Reading the interface of a minibinder against a GH26 domain-containing protein

The starting design is a 65-residue minibinder that sits on its target through two helices and the loop following each. The target is a GH26 domain-containing protein from Gryllotalpicola, possibly a single domain of it. Every structure and outcome here is computed, with effects on binding inferred from models of the complex and none measured.

Target sequence: MAETPPIDAHATVFEIGGIEVLAGHNVAGVPFLTLARQIRDAHEAGIPIVLHWSSVNPLTHGDAGHNTAPMSVASVLPGGDNHEKYVRWLDHVAMFIEQLTDASGQPIPLVFDLFHEHAGDRFWWTVGGEHPCATPEEFDALGRFTVEYLSGLSGLRTVVYRVES

Starting design: MRRRMSALERFLASKADMLERWADRGFDVELVAAMLRNQNARASQYSREELIAVIREVLEERRRQ

Co-folded model of the target and the binder:
């Protein structure tokens, strides 16, 4: 497991939620074509790149207003009913990241800030709130699996992973 | 003329390692073409059929090597 790097205060955060289901635009309505160009432009300007992934909930399929549910994290861990779907979602994330190259074709360095705001109650991976989506142990397992899976893909060697604990 | 298609051929040949990785992960050429059109500014300028044809050629050339 790589160290959790600090977030550069001058970094720009880009949202890639929606890519896991191959949407044409992210959850904020920005087309992925535009997002990729914005990331390249920021990199060329010397701005550090951070990715957030506000993915839809794999258990509930994440329509508006249903982004949390008990057992969401347990369902994607190895052995869970949604584990294979979650791995496929990670493949879709990786395919987008692999296309992020500079003008010379070199991978753009970026920090993937996984599972942001996990202590709150807004996302399917959170441990907060009255009916949490994860125990702390399940959240830790989610982070470990996700980093191990993505870092094992040969096309993502320049990605640095951050999971707050 | 074929200048436009030659540009696509050069571009996707330069991405052959990436295309091969995606094929190895089980993504078929039609899905790859659709993803490229939605995610890659250079690829978005070509039809799905044009992308499929060139992706296949790049992957076949890799198998010959």
């Amino acid at each position: 497991m790589a160290e959790t790097p600090p977030i550069d205060a001058h970094a720009t955060v880009f949202e890639i939620g929606g890519i896991e289901v191959l949407a044409g635009h992210n959850v904020a309505g920005v087309p992925f074509l535009t997002l990729a160009r914005q990331i390249r432009d920021a990199h060329e300007a010397g701005i550090p790149i951070v990715l957030h992934w506000s993915s839809v909930n794999p258990l509930t399929h994440g329509d508006a207003g249903h982004n949390t549910a008990p057992m969401s994290v347990a369902s994607v861990l190895p052995g869970g009913d949604n584990h294979e779907k979650y791995v496929r979602w990670l493949d879709h994330v990786a395919m987008f990241i692999e296309q992020l190259t500079d003008a010379s074709g070199q991978p753009i360095p970026l920090v993937f800030d996984l599972f942001h705001e996990h202590a709150g109650d807004r996302f399917w991976w959170t441990v907060g709130g009255e009916h949490p989506c994860a125990t702390p142990e399940e959240f830790d397992a989610l982070g470990r699996f996700t980093v191990e899976y993505l870092s094992g893909l040969s096309g993502l060697r320049t990605v640095v992973y951050r999971v707050e604990s | 003329m074929r200048r436009r298609m030659s540009a696509l051929e050069r571009f996707l040949a330069s991405k052959a390692d990436m295309l091969e990785r995606w094929a190895d992960r089980g993504f078929d050429v039609e899905l790859v073409a659709a993803m490229l059109r939605n995610q890659n500014a250079r690829a978005s300028q070509y039809s799905r059929e044009e992308l499929i044809a060139v992706i296949r050629e790049v992957l076949e050339e890799r198998r010959r090597q």

On the binder's first helix, Arg21 and Arg25 form salt bridges with target Glu98, while Trp22 hydrogen-bonds to it and lies against target Met95 and Gln99. Binder Phe27, in the next loop, covers target Arg88, Asp91, His92 and Met95. On the second helix, Met35 meets target Leu22 and Met95, and Gln39 hydrogen-bonds to target Gln99. Edits always refer to binder residues, and each mutant is made from and compared with the baseline, the best design so far.

The first mutant combines Arg25Glu, Ala41Ile and Ser44Val, and the modelled interaction gets much weaker. Arg25 pairs with target Glu98 and rests on Leu153, so a glutamate would put like charges together. Repulsion is plausible, but without a reliable pose the loop edits cannot be cleared.

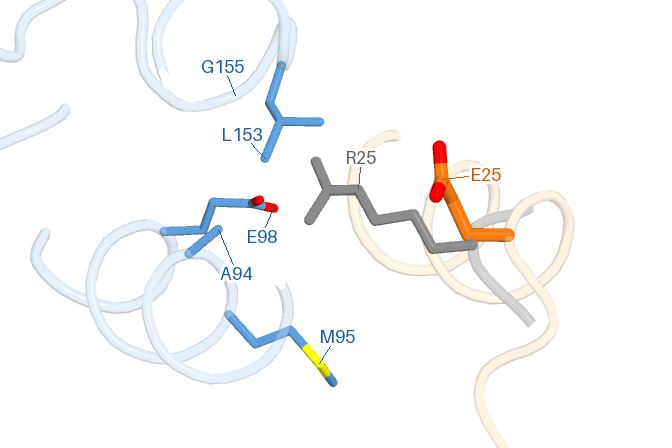
Arg25Glu overlaid on the baseline pose near target Glu98 and Leu153, with the old side chain gray, the new one orange and target residues blue. Dashes in these pictures mark polar contacts in a single prediction; only those that persist from model to model count as bonds in the text.

Lys15His, Met18Val and Arg37Phe greatly weaken the modelled interaction. No dependable pose emerges. Of the original residues, only Met18 makes substantial contact, with target Glu98 and Gln99, and the shorter valine may fail to reach them.

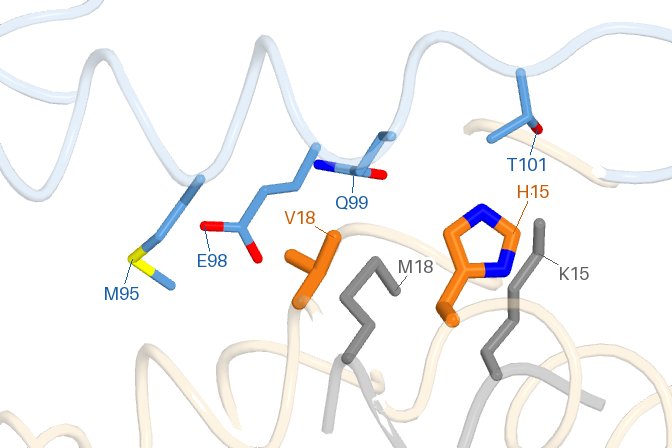
Met18Val and Lys15His overlaid on the baseline pose near target Glu98, Gln99 and Thr101.

With Lys15Arg, Arg25Glu and Met35Phe, the modelled interaction is far weaker. The binder's placement is uncertain. Besides the charge reversal facing target Glu98, a rigid ring replaces a flexible chain beside target Leu22 and Met95, where it may not fit.

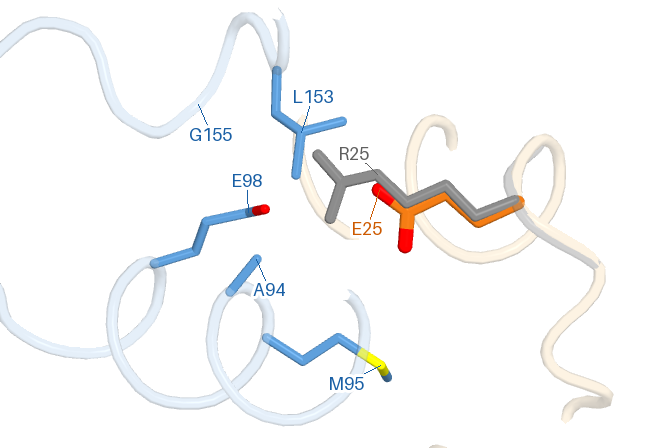
Arg25Glu overlaid on the baseline pose near target Met95, Glu98 and Leu153.

Lys15Gln, Gly26Lys and Phe27Gln make the modelled interaction much weaker. Neither Gln15 nor Lys26 holds a contact, and Gln27 only grazes target Asp91 and His92. A polar amide seems a poor substitute for the ring covering target Met95, though losing glycine could also strain the binder's loop.

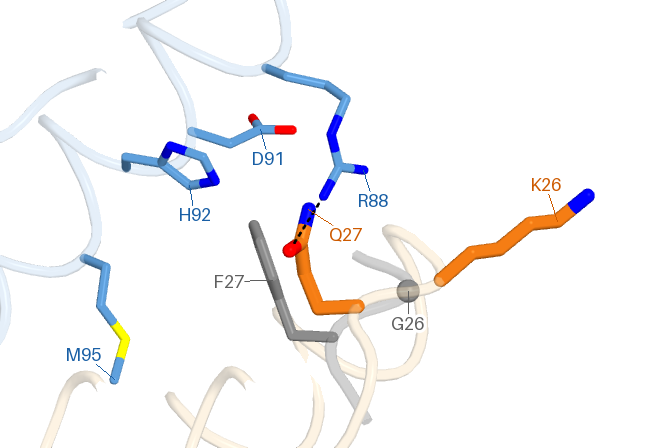
Phe27Gln and Gly26Lys near target Arg88, Asp91, His92 and Met95.

Next come Arg25Ser, Phe27Leu and Ser44Met, and the modelled interaction weakens sharply. The model cannot place the binder with confidence. Serine cannot form the salt bridge to target Glu98, and leucine lacks phenylalanine's flat face, so either loss could matter.

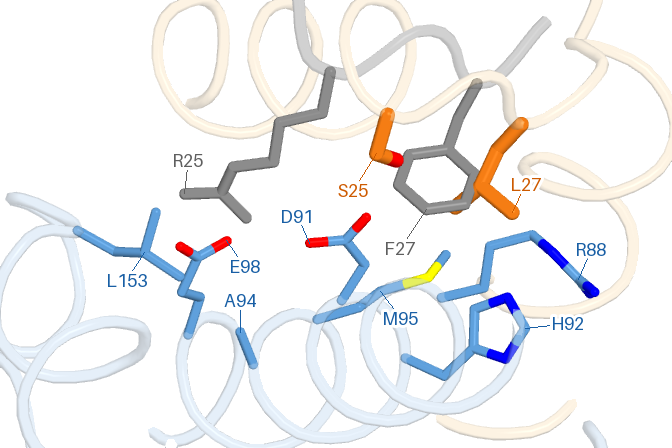
Phe27Leu and Arg25Ser near target His92, Met95 and Glu98.

Arg25Met, Phe27Val and Gln39His leave the modelled interaction far weaker. The pose is unresolved. The edits remove a charge facing target Glu98, shrink the cover over target Met95 and replace the amide bonded to target Gln99, so no single cause stands out.

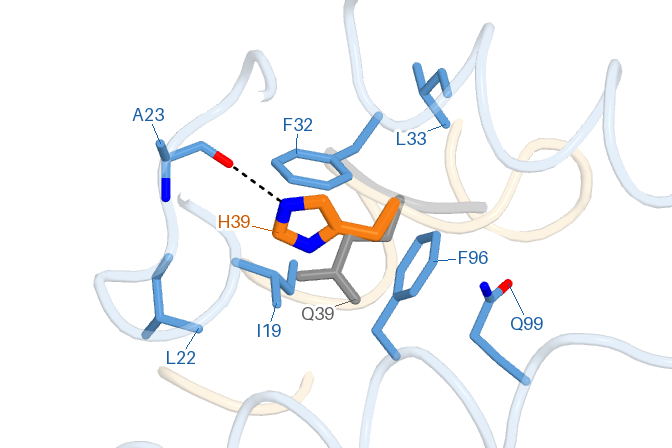
Gln39His near target Ile19, Phe96 and Gln99.

With Lys15Asn, Ala41Leu and Arg42Glu, the modelled interaction gets stronger. Where alanine merely brushed target Leu33, Leu41 nestles against target Leu33, Ala36, Arg37 and Arg40, whose long arginine stems offer nonpolar surface. Position 42, previously without a steady partner, now forms a salt bridge with target Arg40. Asn15 makes no lasting contact, and binder Gln39 loses its hydrogen bond to target Gln99. The new loop contacts probably outweigh that loss, though their shares cannot be separated. All three edits enter the baseline.

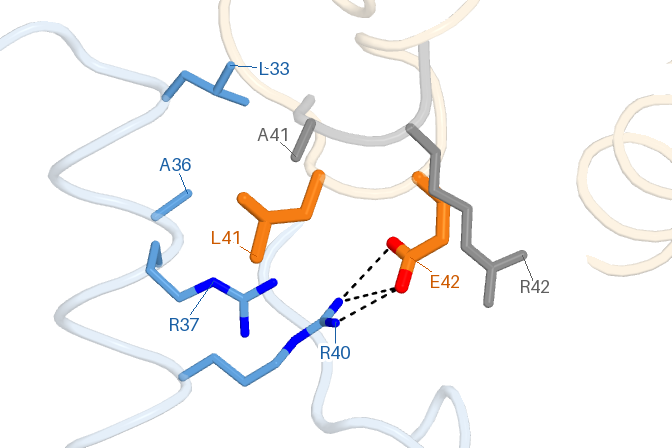
Ala41Leu and Arg42Glu near target Leu33, Ala36, Arg37 and Arg40.

Arg25Ala, Arg37Ile and Leu41Asp weaken the modelled interaction considerably. No trustworthy pose results. Alanine gives up the pairing with target Glu98, and aspartate is probably ill suited to leucine's packing role, even with target arginines nearby.

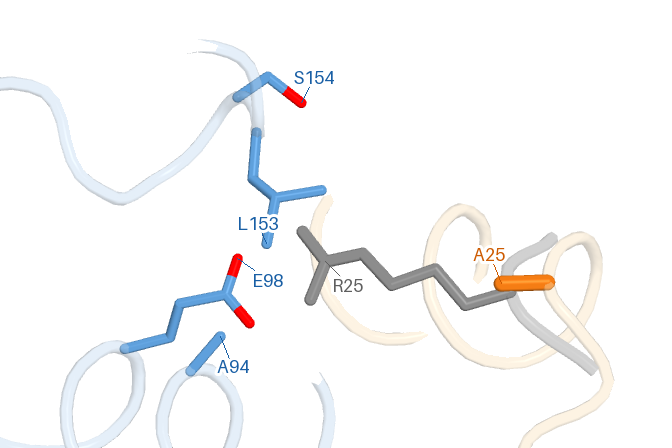
Arg25Ala overlaid on the baseline pose near target Glu98 and Leu153.

Trp22Leu, Asn38Met and Asn40Ser yield a much weaker modelled interaction. The binder finds no clear position. Leucine cannot donate tryptophan's hydrogen bond to target Glu98, and serine may fall short of target Gln99. Asn38 bonds to target Leu33 through the backbone, so its replacement is harder to interpret.

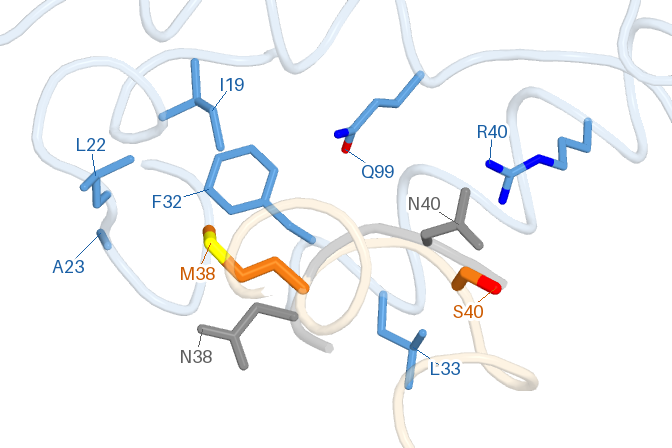
Asn38Met and Asn40Ser near target Leu33, Arg40 and Gln99.

After Arg21Thr, Phe27Trp and Glu42Asp, the modelled interaction is greatly weakened. With no firm pose, explanations are tentative: threonine drops a salt bridge to target Glu98, tryptophan may crowd target His92 and Met95, and aspartate has less reach toward target Arg40.

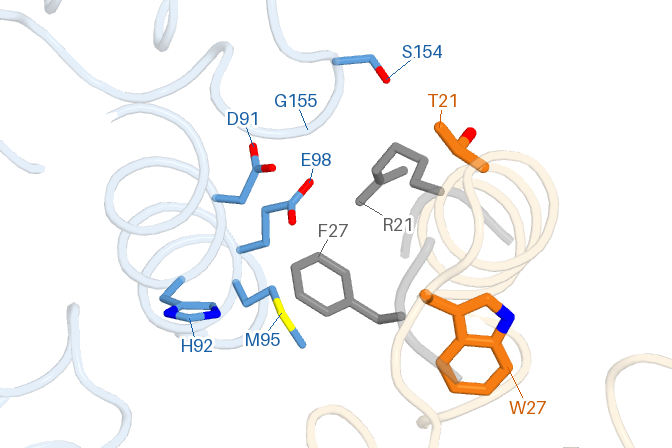
Phe27Trp and Arg21Thr overlaid on the baseline pose near target His92, Met95 and Glu98.

Phe27Glu, Leu41Lys and Glu42Asp make the modelled interaction far weaker. The pose is again uncertain. Glu27 would bring negative charge toward target Asp91, and Lys41 positive charge toward target Arg37 and Arg40, both where nonpolar side chains sat.

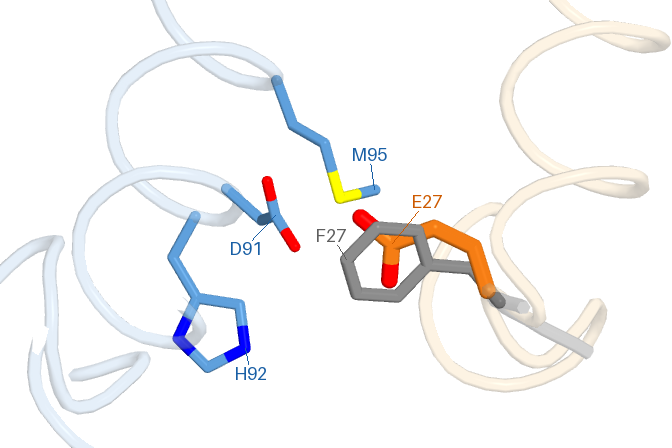
Phe27Glu overlaid on the baseline pose near target Asp91, His92 and Met95.

Glu9Arg, Leu31Glu and Met35Ala strengthen the modelled interaction. Neither Arg9 nor Glu31 has a steady target partner, and Ala35 keeps the contact with target Met95 while giving up target Leu22. Binder Gln39 regains its hydrogen bond to target Gln99, and binder Asn40 now leans on that residue too. Meanwhile, binder Met18 leaves target Gln99 and Leu41 leaves target Leu33. A smaller residue at 35 may let the second helix settle better, but the contacts do not single out any edit. All three are carried forward.

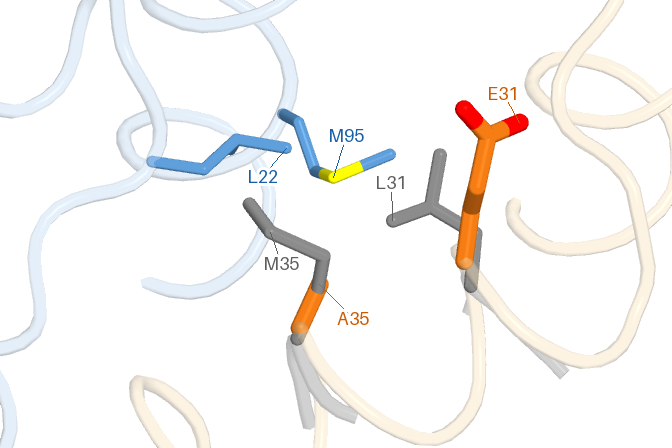
Met35Ala and Leu31Glu near target Leu22 and Met95.

With Arg21Glu, Phe27Ile and Arg37Pro, the modelled interaction becomes much weaker. Glu21 loses the salt bridge to target Glu98, and Ile27 retains only target Met95. The binder shifts, taking Trp22 off its packing against target Glu98 and Gln99. Proline may also distort the second helix.

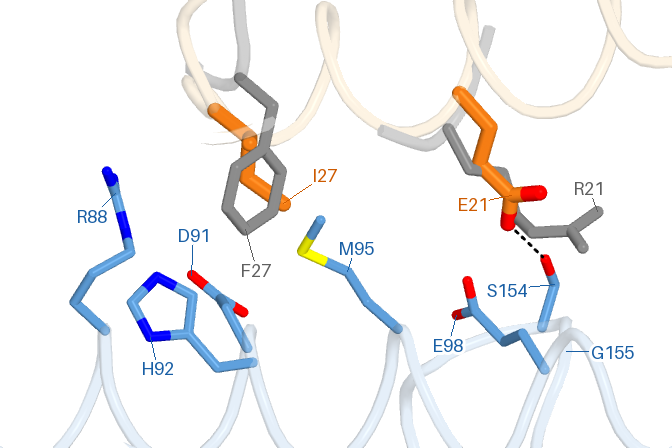
Phe27Ile and Arg21Glu near target His92, Met95 and Glu98.

Phe27Leu, Leu36Arg and Leu41Phe markedly weaken the modelled interaction. Leu27 only skims target Arg88 and His92, while Arg36 reaches target Met95 in its place. Phe41 keeps just target Arg37, and Gln39 trades its hydrogen bond to target Gln99 for a backbone one. Being nonpolar appears insufficient at 27 and 41 without the matching shape.

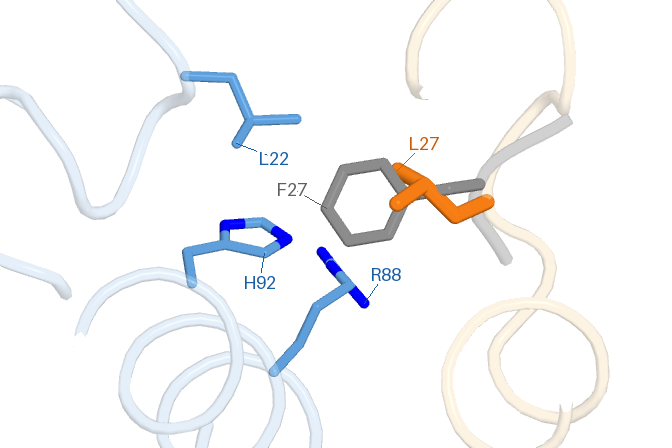
Phe27Leu near target Arg88 and His92, with the baseline binder overlaid on the mutant's pose.

Trp22Arg, Gln39Met and Asn40Val produce a far weaker modelled interaction. Arg22 hydrogen-bonds to target His92 instead of Glu98, Met39 holds target Gln99 by a backbone bond, and Val40 touches it without one. As the binder moves, its Phe11 takes up contact with target Met95, Glu98 and Gln99, but the salt bridges to Glu98 disappear. This suggests that Trp22 helps position the neighbouring arginines.

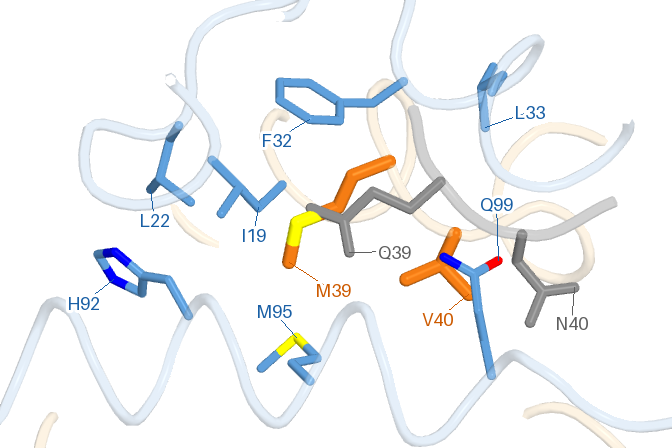
Gln39Met and Asn40Val near target Ile19, Met95 and Gln99.

For Trp22Met, Gln39Ser and Leu41Trp, the modelled interaction weakens steeply. Met22 lies on target Asp91 and Met95 with no bond to Glu98, Ser39 keeps only target Phe96, and Trp41 scarcely reaches target Leu33. In the altered pose, binder Asn15 bonds to target Gln99, which apparently cannot offset Arg25 leaving target Glu98 and Phe27 leaving target Met95.

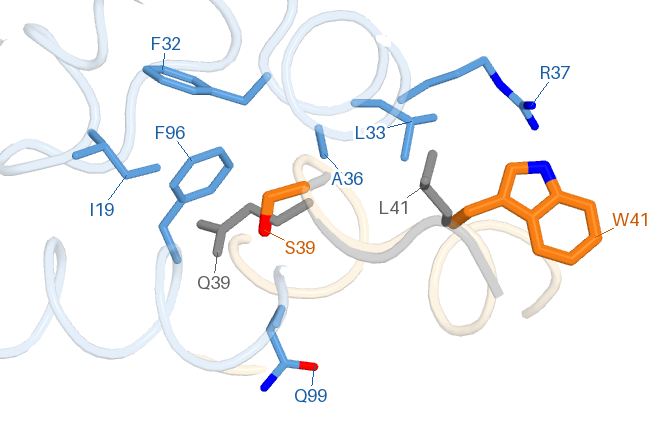
Gln39Ser and Leu41Trp near target Leu33, Arg37, Phe96 and Gln99.

Met18Asn, Arg25Lys and Asn40His make the modelled interaction weaker. Lys25 keeps the positive charge but abandons target Glu98 for hydrogen bonds to target Tyr149 and, through the backbone, Arg88. Asn18 hardly meets target Glu98, binder Trp22 stops packing there, and His40 loses the hydrogen bond to target Gln99. Arginine's broad, forked tip may matter as well as its charge.

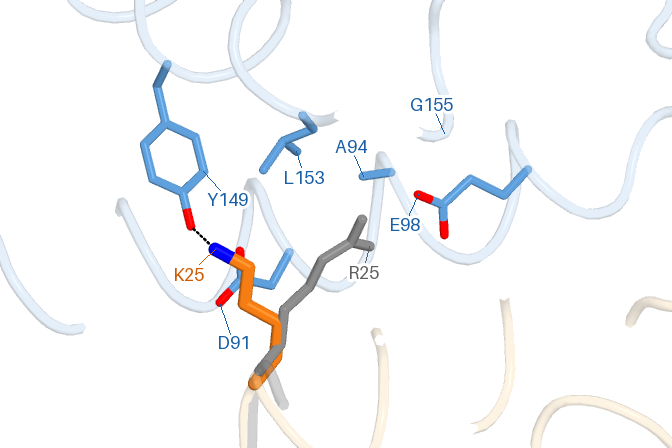
Arg25Lys near target Glu98, Tyr149 and Leu153.

Arg25Trp, Ala35His and Glu42Tyr weaken the modelled interaction by a wide margin. Trp25 lies on target Asp91 and Met95, His35 swaps target Met95 for Leu22, and Tyr42 finds no steady partner. The rings seem unable to compensate for the lost salt bridges to target Glu98 and Arg40.

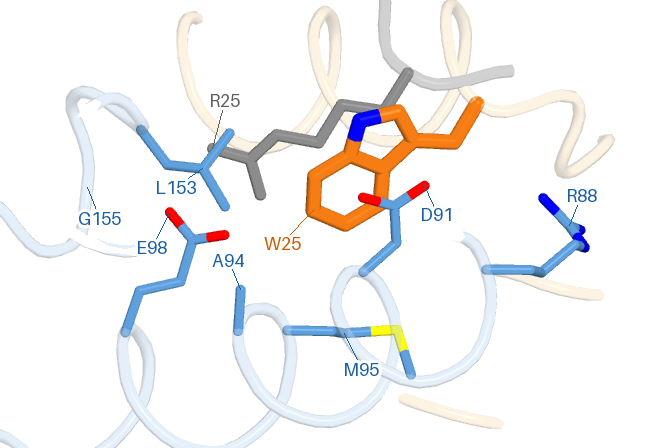
Arg25Trp near target Asp91, Met95 and Glu98.

With Arg21Tyr, Phe27Asp and Gln39Ile, the modelled interaction is much weaker. The binder shifts, and Tyr21 lands on target Glu84 and Arg88 while Asp27 has no stable contact. Ile39 gathers nonpolar contacts with target Ile19, Phe32 and Met95, but binder Met18, Tyr21 and Trp22 all let go of target Glu98, which probably costs more.

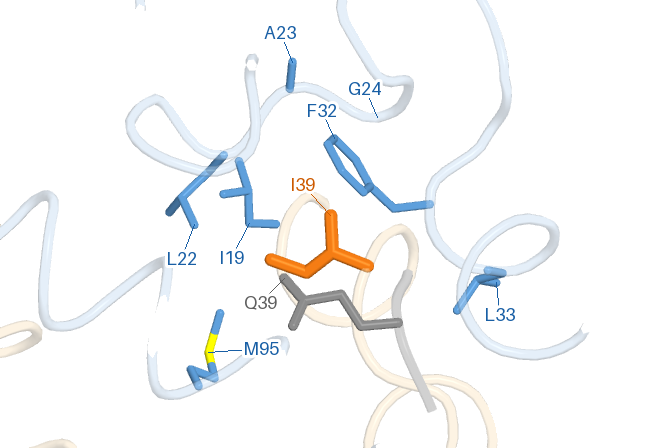
Gln39Ile near target Ile19, Phe32 and Met95.

The best design overall carries Glu9Arg, Lys15Asn, Leu31Glu, Met35Ala, Ala41Leu and Arg42Glu. Its modelled interaction is much stronger than the starting design's, and its interface is predicted with confidence.

Final design: MRRRMSALRRFLASNADMLERWADRGFDVEEVAAALRNQNLEASQYSREELIAVIREVLEERRRQ

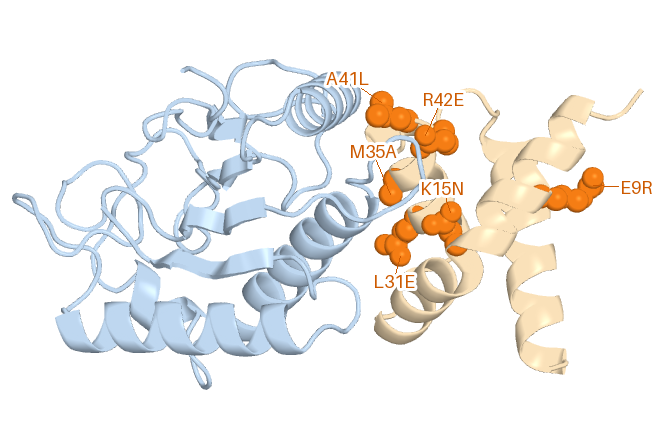
The final complex, with the target pale blue, the binder pale orange and side chains that differ from the start as orange spheres.

Because edits always come in groups, each position's preference is an inference. The predictions favor surrounding target Glu98 with binder arginines at 21 and 25, tryptophan at 22 and methionine at 18. They favor phenylalanine at 27 over target Asp91, His92 and Met95, a small residue at 35 beside target Met95, and the amides Gln39 and Asn40 bonding to target Gln99. Binder Asn38 and Ser44 hold target Leu33, while leucine at 41 and glutamate at 42 suit the target helix bearing Ala36, Arg37 and Arg40.

The predictions argue against acids facing target Glu98, charged or bulky aromatic residues at 41, rings at 35, and any of the tested replacements for Trp22 or Phe27. They also disfavor gaining nonpolar contact at the expense of the salt bridges and hydrogen bonds to target Glu98, Gln99 and Arg40.